A nanobody against a Bacillales DUF3006 protein

A tyrosine on a helix, its ring offering a broad surface and its hydroxyl a polar tip, marked our site on a DUF3006 domain-containing protein from Bacillales. Every structure and binding effect here came from computer prediction, and none was measured.

The target sequence, possibly a single domain, was: MGVIFTDYGIEISIENGRYFLNYDEGELVPQFRTIEITFEEAEKAKLSPKDAYEVIIAFQNKELREKMKNNE

The starting nanobody, numbered sequentially along its chain, was: QVQLAETGGGLVQPGGARTLSCAASESSFNIILMGWYRQAPGKPRELVAEIVSERFIRYGDSLKGRFTISRDNAANTVNLQMNNLAPEDTALYYCNALVFRRGGPHRYWGQGTQVTVSS

Co-folded model of the target and the binder:
């Protein structure tokens, strides 16, 4: 039911056994986004700001690969 | 306040190549990621590339694999190699850094360097 980690501008939460990460993806103004992550990704994201953004970028790249796969 | 100094802009012929560089005045320990955005006249600013580390790089959707970003943590510098440039790449290119500070990450921008691709 809720937030299990809040630091350095990210938030990790659990809902129904599923893990989520909230972060600001805005360039000029805040644009918060929530993405679903694994338990292992949640543990990594809690280690440091750089580790958290590695998780975020890996997700964004996975999302792009799926978008390109569906468009081919 | 973090200062970002871009270099490498200028006039390029179509099909040409150019490397942009950006140096940050902040310790690389505090810099989460660095990257490049661009803005052409009348268009919104868009992601070109951003890098946390060699294995964690994000590119903008429209680059078609022509651009490569790299980061030198020791020199606190990010480089963007641009190949096979076309008129649609004409834009003001902004260096960007996401820096960990009290209260969480803050995003900083350079003043931009102009890349113009013309026949």
């Amino acid at each position: 039911m809720g937030v299990i980690f809040t630091d350095y501008g990210i938030e990790i939460s659990i809902e129904n056994g599923r893990y989520f990460l909230n972060y600001d993806e805005g360039e000029l103004v805040p644009q918060f986004r929530t993405i679903e992550i694994t338990f292992e990704e949640a543990e990594k994201a809690k280690l440091s700001p750089k580790d958290a953004y590695e998780v975020i970028i890996a997700f964004q790249n996975k999302e792009l690969r799926e978008k390109m796969k569906n468009n081919e | 306040q973090v200062q970002l100094a871009e270099t490498g802009g200028g006039l390029v012929q179509p099909g040409g190549a150019r490397t942009l560089s950006c140096a940050a005045s902040e310790s690389s320990f505090n810099i989460i990621l660095m990257g490049w955005y661009r803005q052409a006249p009348g268009k919104p600013r868009e992601l070109v590339a951003e890098i946390v580390s060699e294995r964690f790089i994000r590119y903008g959707d429209s680059l078609k694999g022509r651009f490569t970003i790299s980061r030198d943590n020791a020199a606190n510098t990010v480089n963007l190699q641009m190949n096979n440039l076309a008129p649609e790449d004409t834009a003001l290119y902004y260096c960007n850094a996401l820096v960990f500070r009290r209260g969480g990450p803050h995003r900083y921008w350079g003043q931009g360097t102009q890349v113009t691709v013309s026949s």

That tyrosine was the target's Tyr53, and the binder's Ile32, Val52 and Leu98 rested against it. CDR2 followed the helix toward the target's Asn61, CDR3 reached the target loop bearing Tyr8 and Gly9, and framework residues met the target's Glu27. Each step was made on the best design so far, the template, which changed only when a variant was predicted to beat it.

Step 1. The variant with arginines in place of Gly103 and Gly104 in CDR3 was predicted to gain affinity, and became the template. Arg103 now brushed the target's Tyr8 and Gly9, position 104 gave up its light touch on them, and the binder's Pro105 left Tyr8. Such faint contacts hardly explained the gain, although replacing glycines may have stiffened the loop.

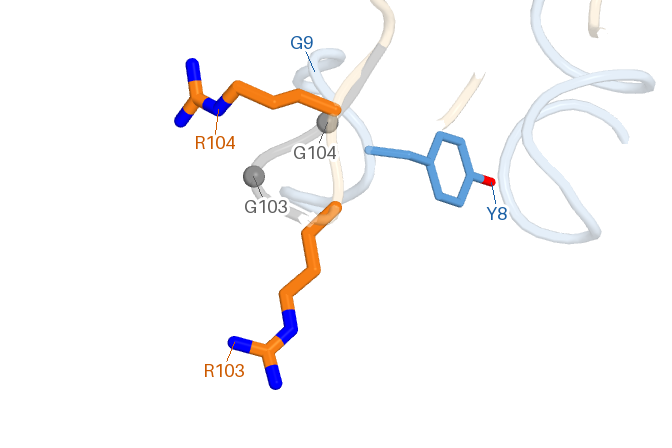
Arginines in place of Gly103 and Gly104 near the target's Tyr8 and Gly9, with old side chains gray, new ones orange and target residues blue. Only one of the repeated predictions is pictured each time, with dashes for its possible hydrogen bonds; the description keeps to bonds found in a majority of the models.

Step 2. With aspartate in place of Ile32 in CDR1, and valine and glycine in place of Ile57 and Tyr59 in CDR2, predicted binding was severely compromised. The pose changed. Asp32 hydrogen-bonded to the target's Tyr53 and lay against its Ile57, but left Pro49, while the CDR2 positions lost their contacts with the target's Asn61 and Leu64. Putting a charge on a nonpolar patch may have contributed.

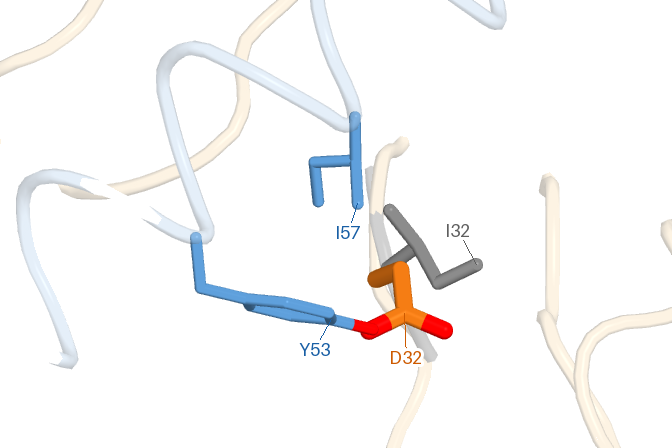
Aspartate in place of Ile32 by the target's Tyr53 and Ile57, with the old binder laid onto the new pose.

Step 3. Next came glutamate in place of Arg55 in CDR2, with methionine and glutamate in place of Phe100 and Arg101 in CDR3: against the template, this variant bound tighter in the model, and was carried forward. Met100 lay against the target's Tyr8 and Pro49, just as phenylalanine had. Positions 55 and 101 made no lasting contact before or after, so the contacts left the gain unexplained.

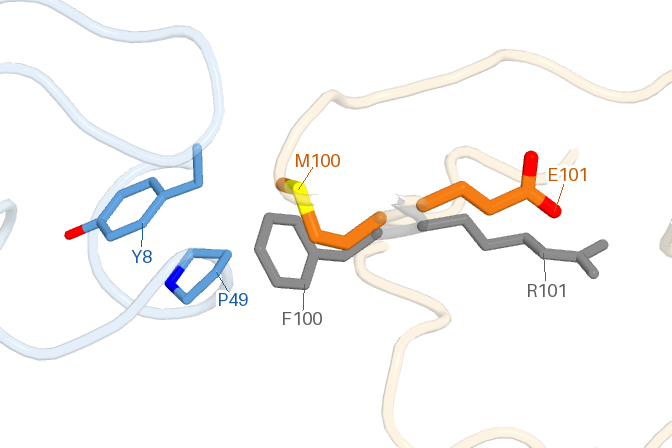
Methionine and glutamate in place of Phe100 and Arg101, with the target's Tyr8 and Pro49.

Step 4. Given valine in place of Leu33 in CDR1 and proline in place of its own Glu54 in CDR2, the binder was expected to bind more strongly, and this became the template. Leucine had only grazed the target's Tyr53 and Ile57, whereas valine settled onto Tyr53. The binder's Val52 gained the target's Ile57, and its Arg107 eased off Glu27. Position 54 stayed clear of the target, though proline might have steadied the loop.

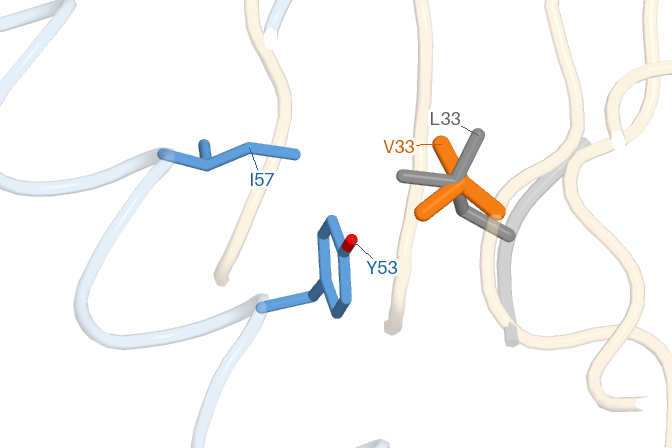
Valine in place of Leu33 beside the target's Tyr53 and Ile57.

Step 5. The variant with tyrosine in place of Met100 and glycine in place of Arg103 was predicted to lose much affinity. In the current template, Arg103 formed a salt bridge with the target's Asp7; glycine could not, and merely skimmed Tyr8. Tyr100 kept methionine's partners, Tyr8 and Pro49, while the binder's Val52 lost the target's Ile57. The missing charge pair was a plausible cause.

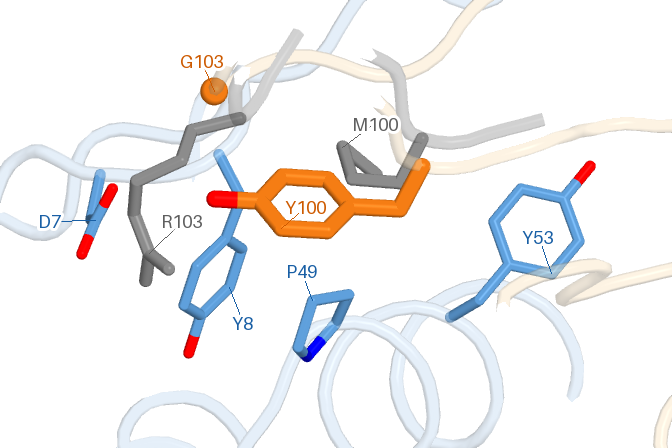
Tyrosine in place of Met100 and glycine in place of Arg103, with the target's Asp7, Tyr8, Pro49 and Tyr53.

Step 6. With valine in place of Ile32 and leucine in place of Val33, predicted binding was essentially untouched, and the template stayed. Both positions still met the target's Tyr53, and Val32 kept Pro49. The binder's Arg107 regained Glu27, but its Glu50 and Val52 left the target's Ile57, and its Arg58 lost a hydrogen bond to Gln60. This patch apparently tolerated some reshuffling of aliphatic side chains.

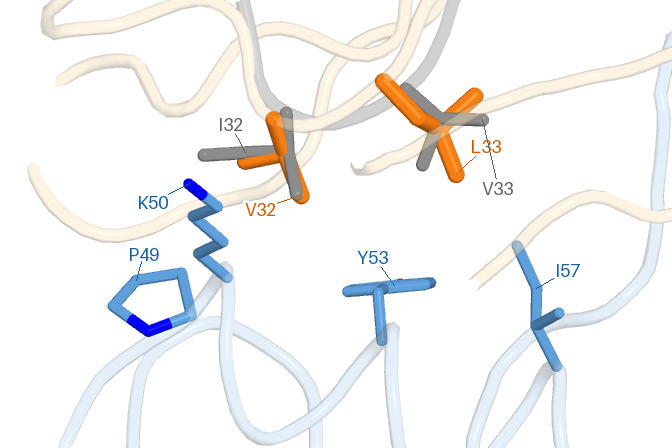
Valine in place of Ile32 and leucine in place of Val33, with the target's Pro49, Lys50, Tyr53 and Ile57.

Step 7. Then glycine in place of Arg103 and isoleucine in place of Pro105: beside the template, the variant's modelled binding was far weaker. The bridge to the target's Asp7 disappeared, and position 105 shifted from the target's Gly9 to Tyr8. Losing proline while adding glycine may also have loosened CDR3.

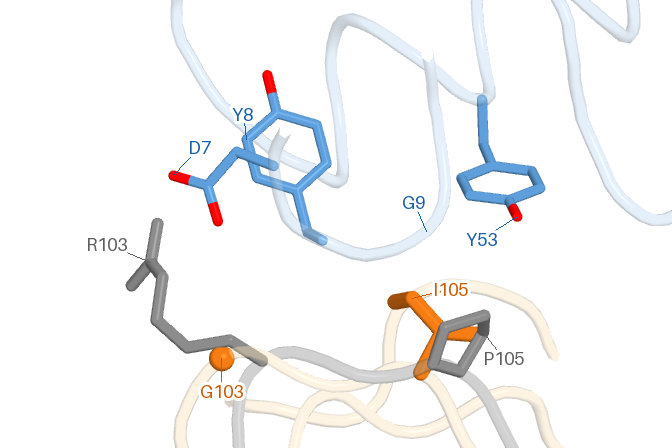
Isoleucine in place of Pro105 and glycine in place of Arg103, with the target's Asp7, Tyr8 and Gly9.

Step 8. Given threonine in place of Arg103 and asparagine in place of Arg107, the binder was expected to bind far less strongly. No reliable pose emerged, so the new contacts were unknown. The arginines had bridged to the target's Asp7 and brushed its Gly26 and Glu27, so CDR3 had shed positive charges that faced acidic residues.

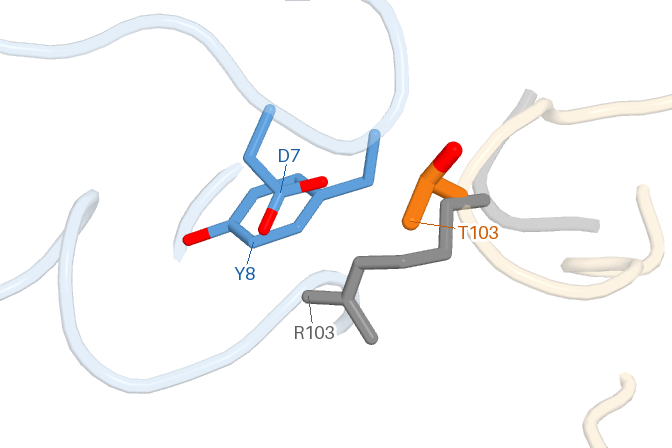
Threonine in place of Arg103, with the target's Asp7 and Tyr8.

Step 9. The variant with leucine in place of Val33 and tyrosine in place of Met100 was predicted to lose affinity. Leu33 only grazed the target's Tyr53 and Ile57, and Tyr100 stayed on Tyr8 and Pro49. The binder's Arg107 gained Glu27, but its Glu50 and Val52 left the target's Ile57, and Arg103, though retained, lost Asp7. Since Leu33 had been tolerated in step 6, albeit alongside Val32, suspicion fell on the tyrosine.

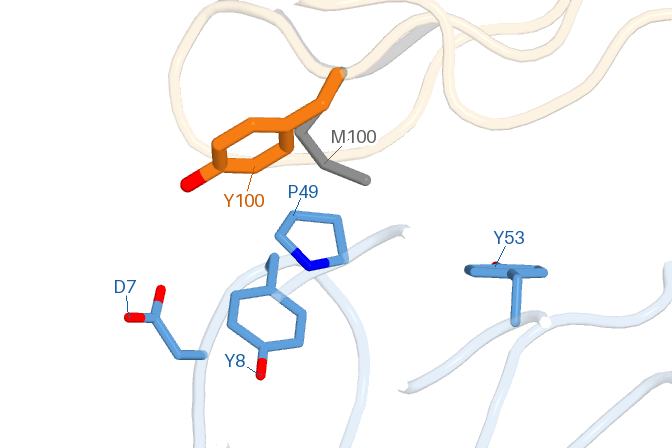
Tyrosine in place of Met100, with the target's Asp7, Tyr8, Pro49 and Tyr53.

Step 10. With glycine in place of Tyr59 and tyrosine in place of Arg103, computed binding was badly compromised. Position 103 traded its salt bridge with the target's Asp7 for a hydrogen bond between its own backbone and that of Tyr8. Position 59 lost its faint touch on Asn61 and Leu64, and the binder's Glu50 and Phe56 left the target's Ile57 and Ala58. The new bond apparently could not offset these losses.

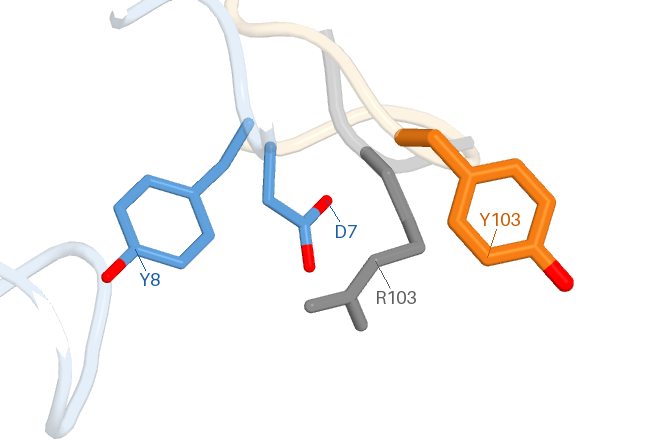
Tyrosine in place of Arg103 near the target's Asp7 and Tyr8.

Step 11. Now tryptophan in place of Arg58 in CDR2, with phenylalanine and aspartate in place of Leu98 and Arg103 in CDR3: relative to the template, predicted binding was much weaker. The variant could not be placed with confidence. Arg58 had hydrogen-bonded to the target's Gln60, and Leu98 had rested on Tyr53. Larger rings may have crowded those spots, and Asp103 might have repelled the target's Asp7.

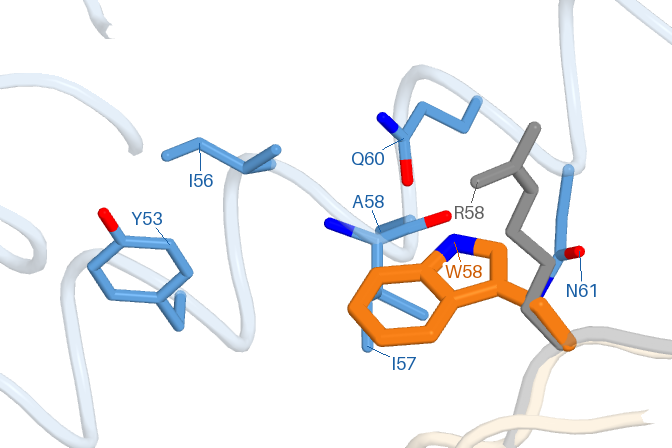
Tryptophan in place of Arg58 near the target's Ile57, Gln60 and Asn61, with the variant laid onto the template's pose.

Step 12. Given leucine in place of Ile32 and tyrosine in place of Arg107, the binder was expected to bind much less strongly. Yet Leu32 kept the target's Pro49 and Tyr53, Tyr107 lay against the Glu27 that arginine had only brushed, and the framework's Tyr37 gained a hydrogen bond to Glu27. The contacts did not explain the drop; altered branching at 32 or lost charge at 107 might have mattered.

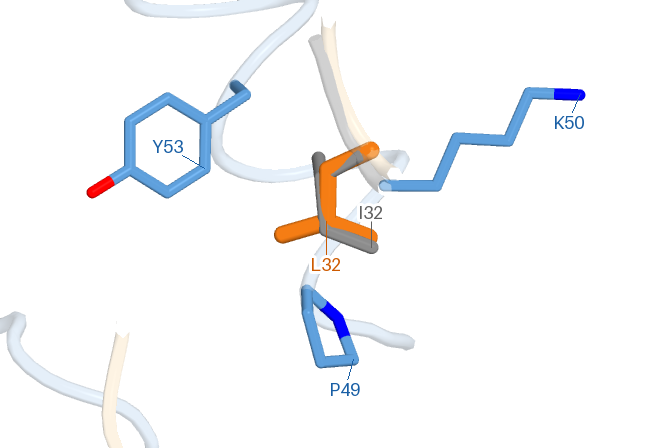
Leucine in place of Ile32, with the target's Pro49, Lys50 and Tyr53.

Step 13. The variant with glycine in place of Arg103 and asparagine in place of Pro105 was predicted to lose affinity. The bridge to the target's Asp7 went, but Asn105 nestled against Tyr8 and Gly9 and hydrogen-bonded to the Tyr8 backbone. The binder's Ile32 slid from Tyr53 to Lys50, its Glu50 moved from the target's Ile57 to bond with Tyr53, and its Val52 left the target's Glu54. The new hydrogen bonds perhaps made this loss milder than step 7's.

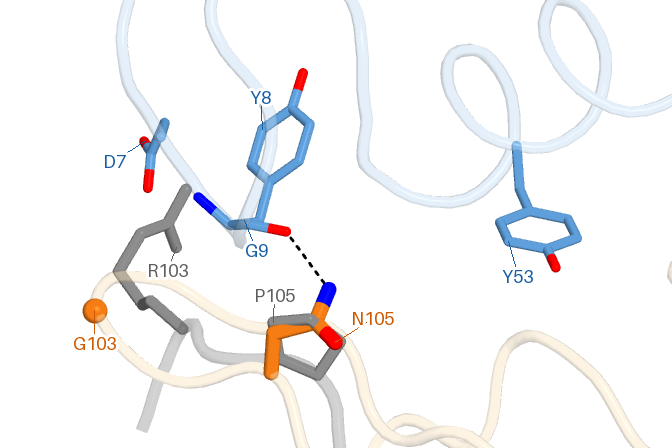
Asparagine in place of Pro105 and glycine in place of Arg103, with the target's Asp7, Tyr8 and Gly9.

Step 14. With tryptophan, leucine and arginine in place of Glu50, Ile57 and Tyr59 in CDR2, modelled binding was greatly compromised. Trp50 still touched the target's Ile57, Leu57 kept the backbone bond to Asn61, and Arg59 grazed Leu64. The binder's Arg107 even gained Gly26 and Glu27, though its Val52 lost the target's Ile57. Crowding by tryptophan was conceivable, but the contacts explained little.

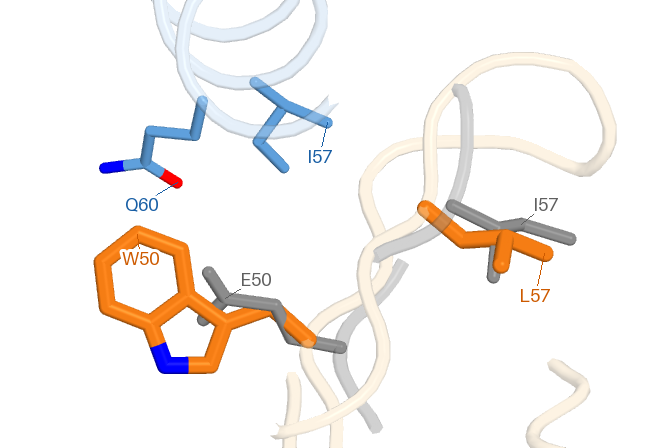
Tryptophan and leucine in place of the binder's Glu50 and Ile57, with the target's Ile57 and Gln60.

Step 15. Then isoleucines in place of Ser53 and Arg58, with glycine in place of Arg103: set against the template, the variant bound far more weakly in the model. It found no dependable pose. The replaced side chains had made polar bonds to the target's Glu54, Gln60 and Asp7, respectively, which neither isoleucine nor glycine could reproduce.

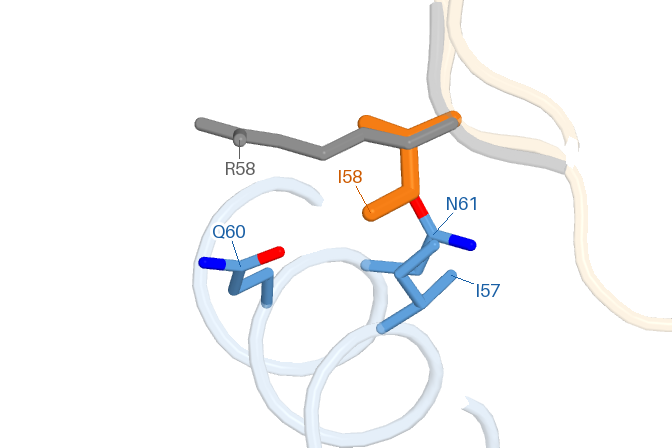
Isoleucine in place of Arg58 near the target's Ile57, Gln60 and Asn61, with the variant laid onto the template's pose.

Step 16. Given arginine in place of Phe56 in CDR2 and tyrosine in place of Met100, the binder was expected to bind far less strongly. Its placement was too uncertain to read contacts from. Phe56 had covered the target's Glu54 and Ala58, and Met100 its Tyr8 and Pro49. Because Tyr100 had allowed a pose before, losing the flat, nonpolar ring at 56 seemed a likely contributor.

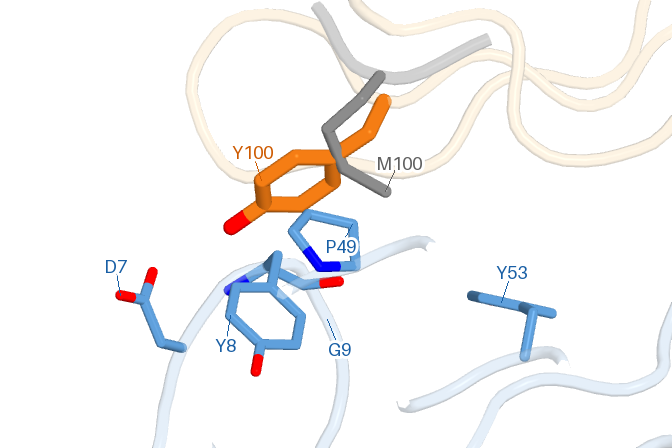
Tyrosine in place of Met100 near the target's Tyr8 and Pro49, with the variant laid onto the template's pose.

Step 17. The variant with phenylalanine in place of Val33 and glycine in place of Arg103 was predicted to lose a great deal of affinity. Phe33 still lay on the target's Tyr53, and the binder's Arg107 gained Glu27, but its Glu50 left the target's Ile57. Gly103 only skimmed Asp7 and its neighbours, so the broken salt bridge was again a suspect.

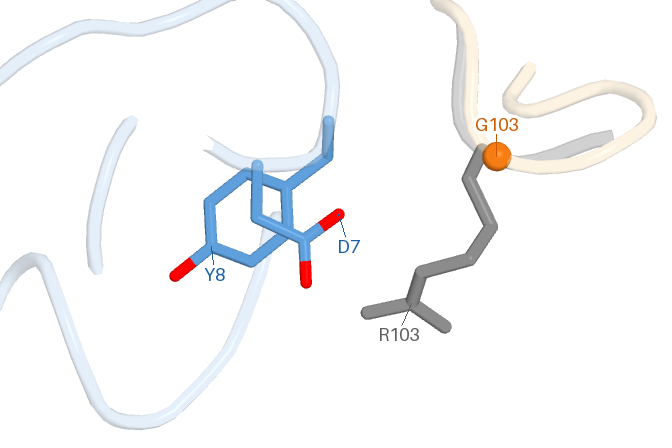
Glycine in place of Arg103, with the target's Asp7 and Tyr8.

Step 18. With valine in place of Arg103 and methionine in place of Pro105, predicted binding was sharply compromised. Valine could only brush the target's Asp7, Tyr8 and Gly9. Position 105 swung from Gly9 to the target's Pro49 and Tyr53, and the binder's Phe56 left Ala58. Added nonpolar contact seemed a poor exchange for the charge pair.

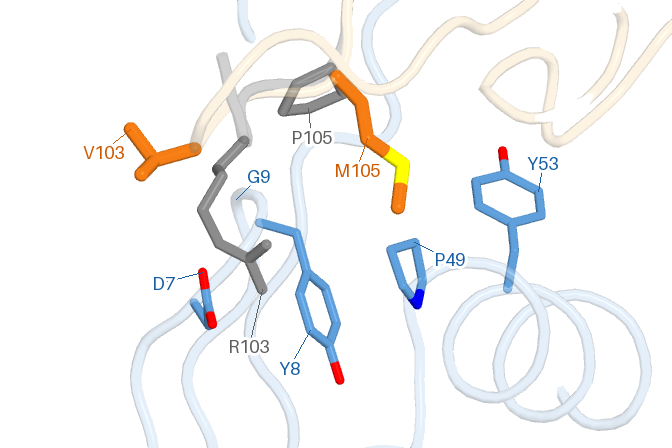
Methionine in place of Pro105 and valine in place of Arg103, with the target's Asp7, Gly9, Pro49 and Tyr53.

The best design overall was the template from step 4, carrying Val33, Pro54, Glu55, Met100, Glu101, Arg103 and Arg104. It was predicted to bind far better than the start, with moderate confidence in its interface.

Its sequence was: QVQLAETGGGLVQPGGARTLSCAASESSFNIIVMGWYRQAPGKPRELVAEIVSPEFIRYGDSLKGRFTISRDNAANTVNLQMNNLAPEDTALYYCNALVMERRRPHRYWGQGTQVTVSS

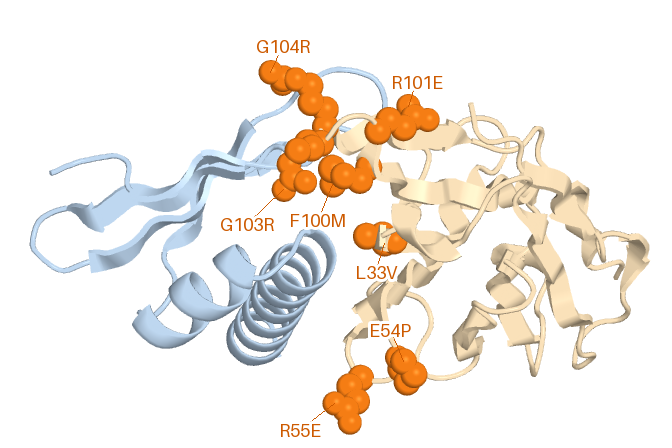
The final complex, target pale blue and binder pale orange, with side chains that differ from the start as orange spheres.

So what did this target want? The predictions favored aliphatic side chains around its Tyr53 and Pro49, supplied by the binder's Ile32, Val33, Val52 and Leu98, with Met100 reaching Tyr8. Along the helix, they favored keeping the binder's Ser53 and Arg58 as hydrogen-bond donors to the target's Glu54 and Gln60, Phe56 over Ala58, and the backbone bond from position 57 to Asn61. The framework's Tyr37 and Trp109 covered the target's Glu27.

Most consistently, the predictions favored arginine at binder position 103, facing the target's Asp7, with Pro105 beside Gly9. Every variant that replaced that arginine fared worse, as did those with tyrosine at 100, aspartate at 32, new aromatic rings near the helix, or no arginine at 107. Substitutions always came in groups, so these cautions remained inferences, and a new contact alone was no promise of tighter predicted binding.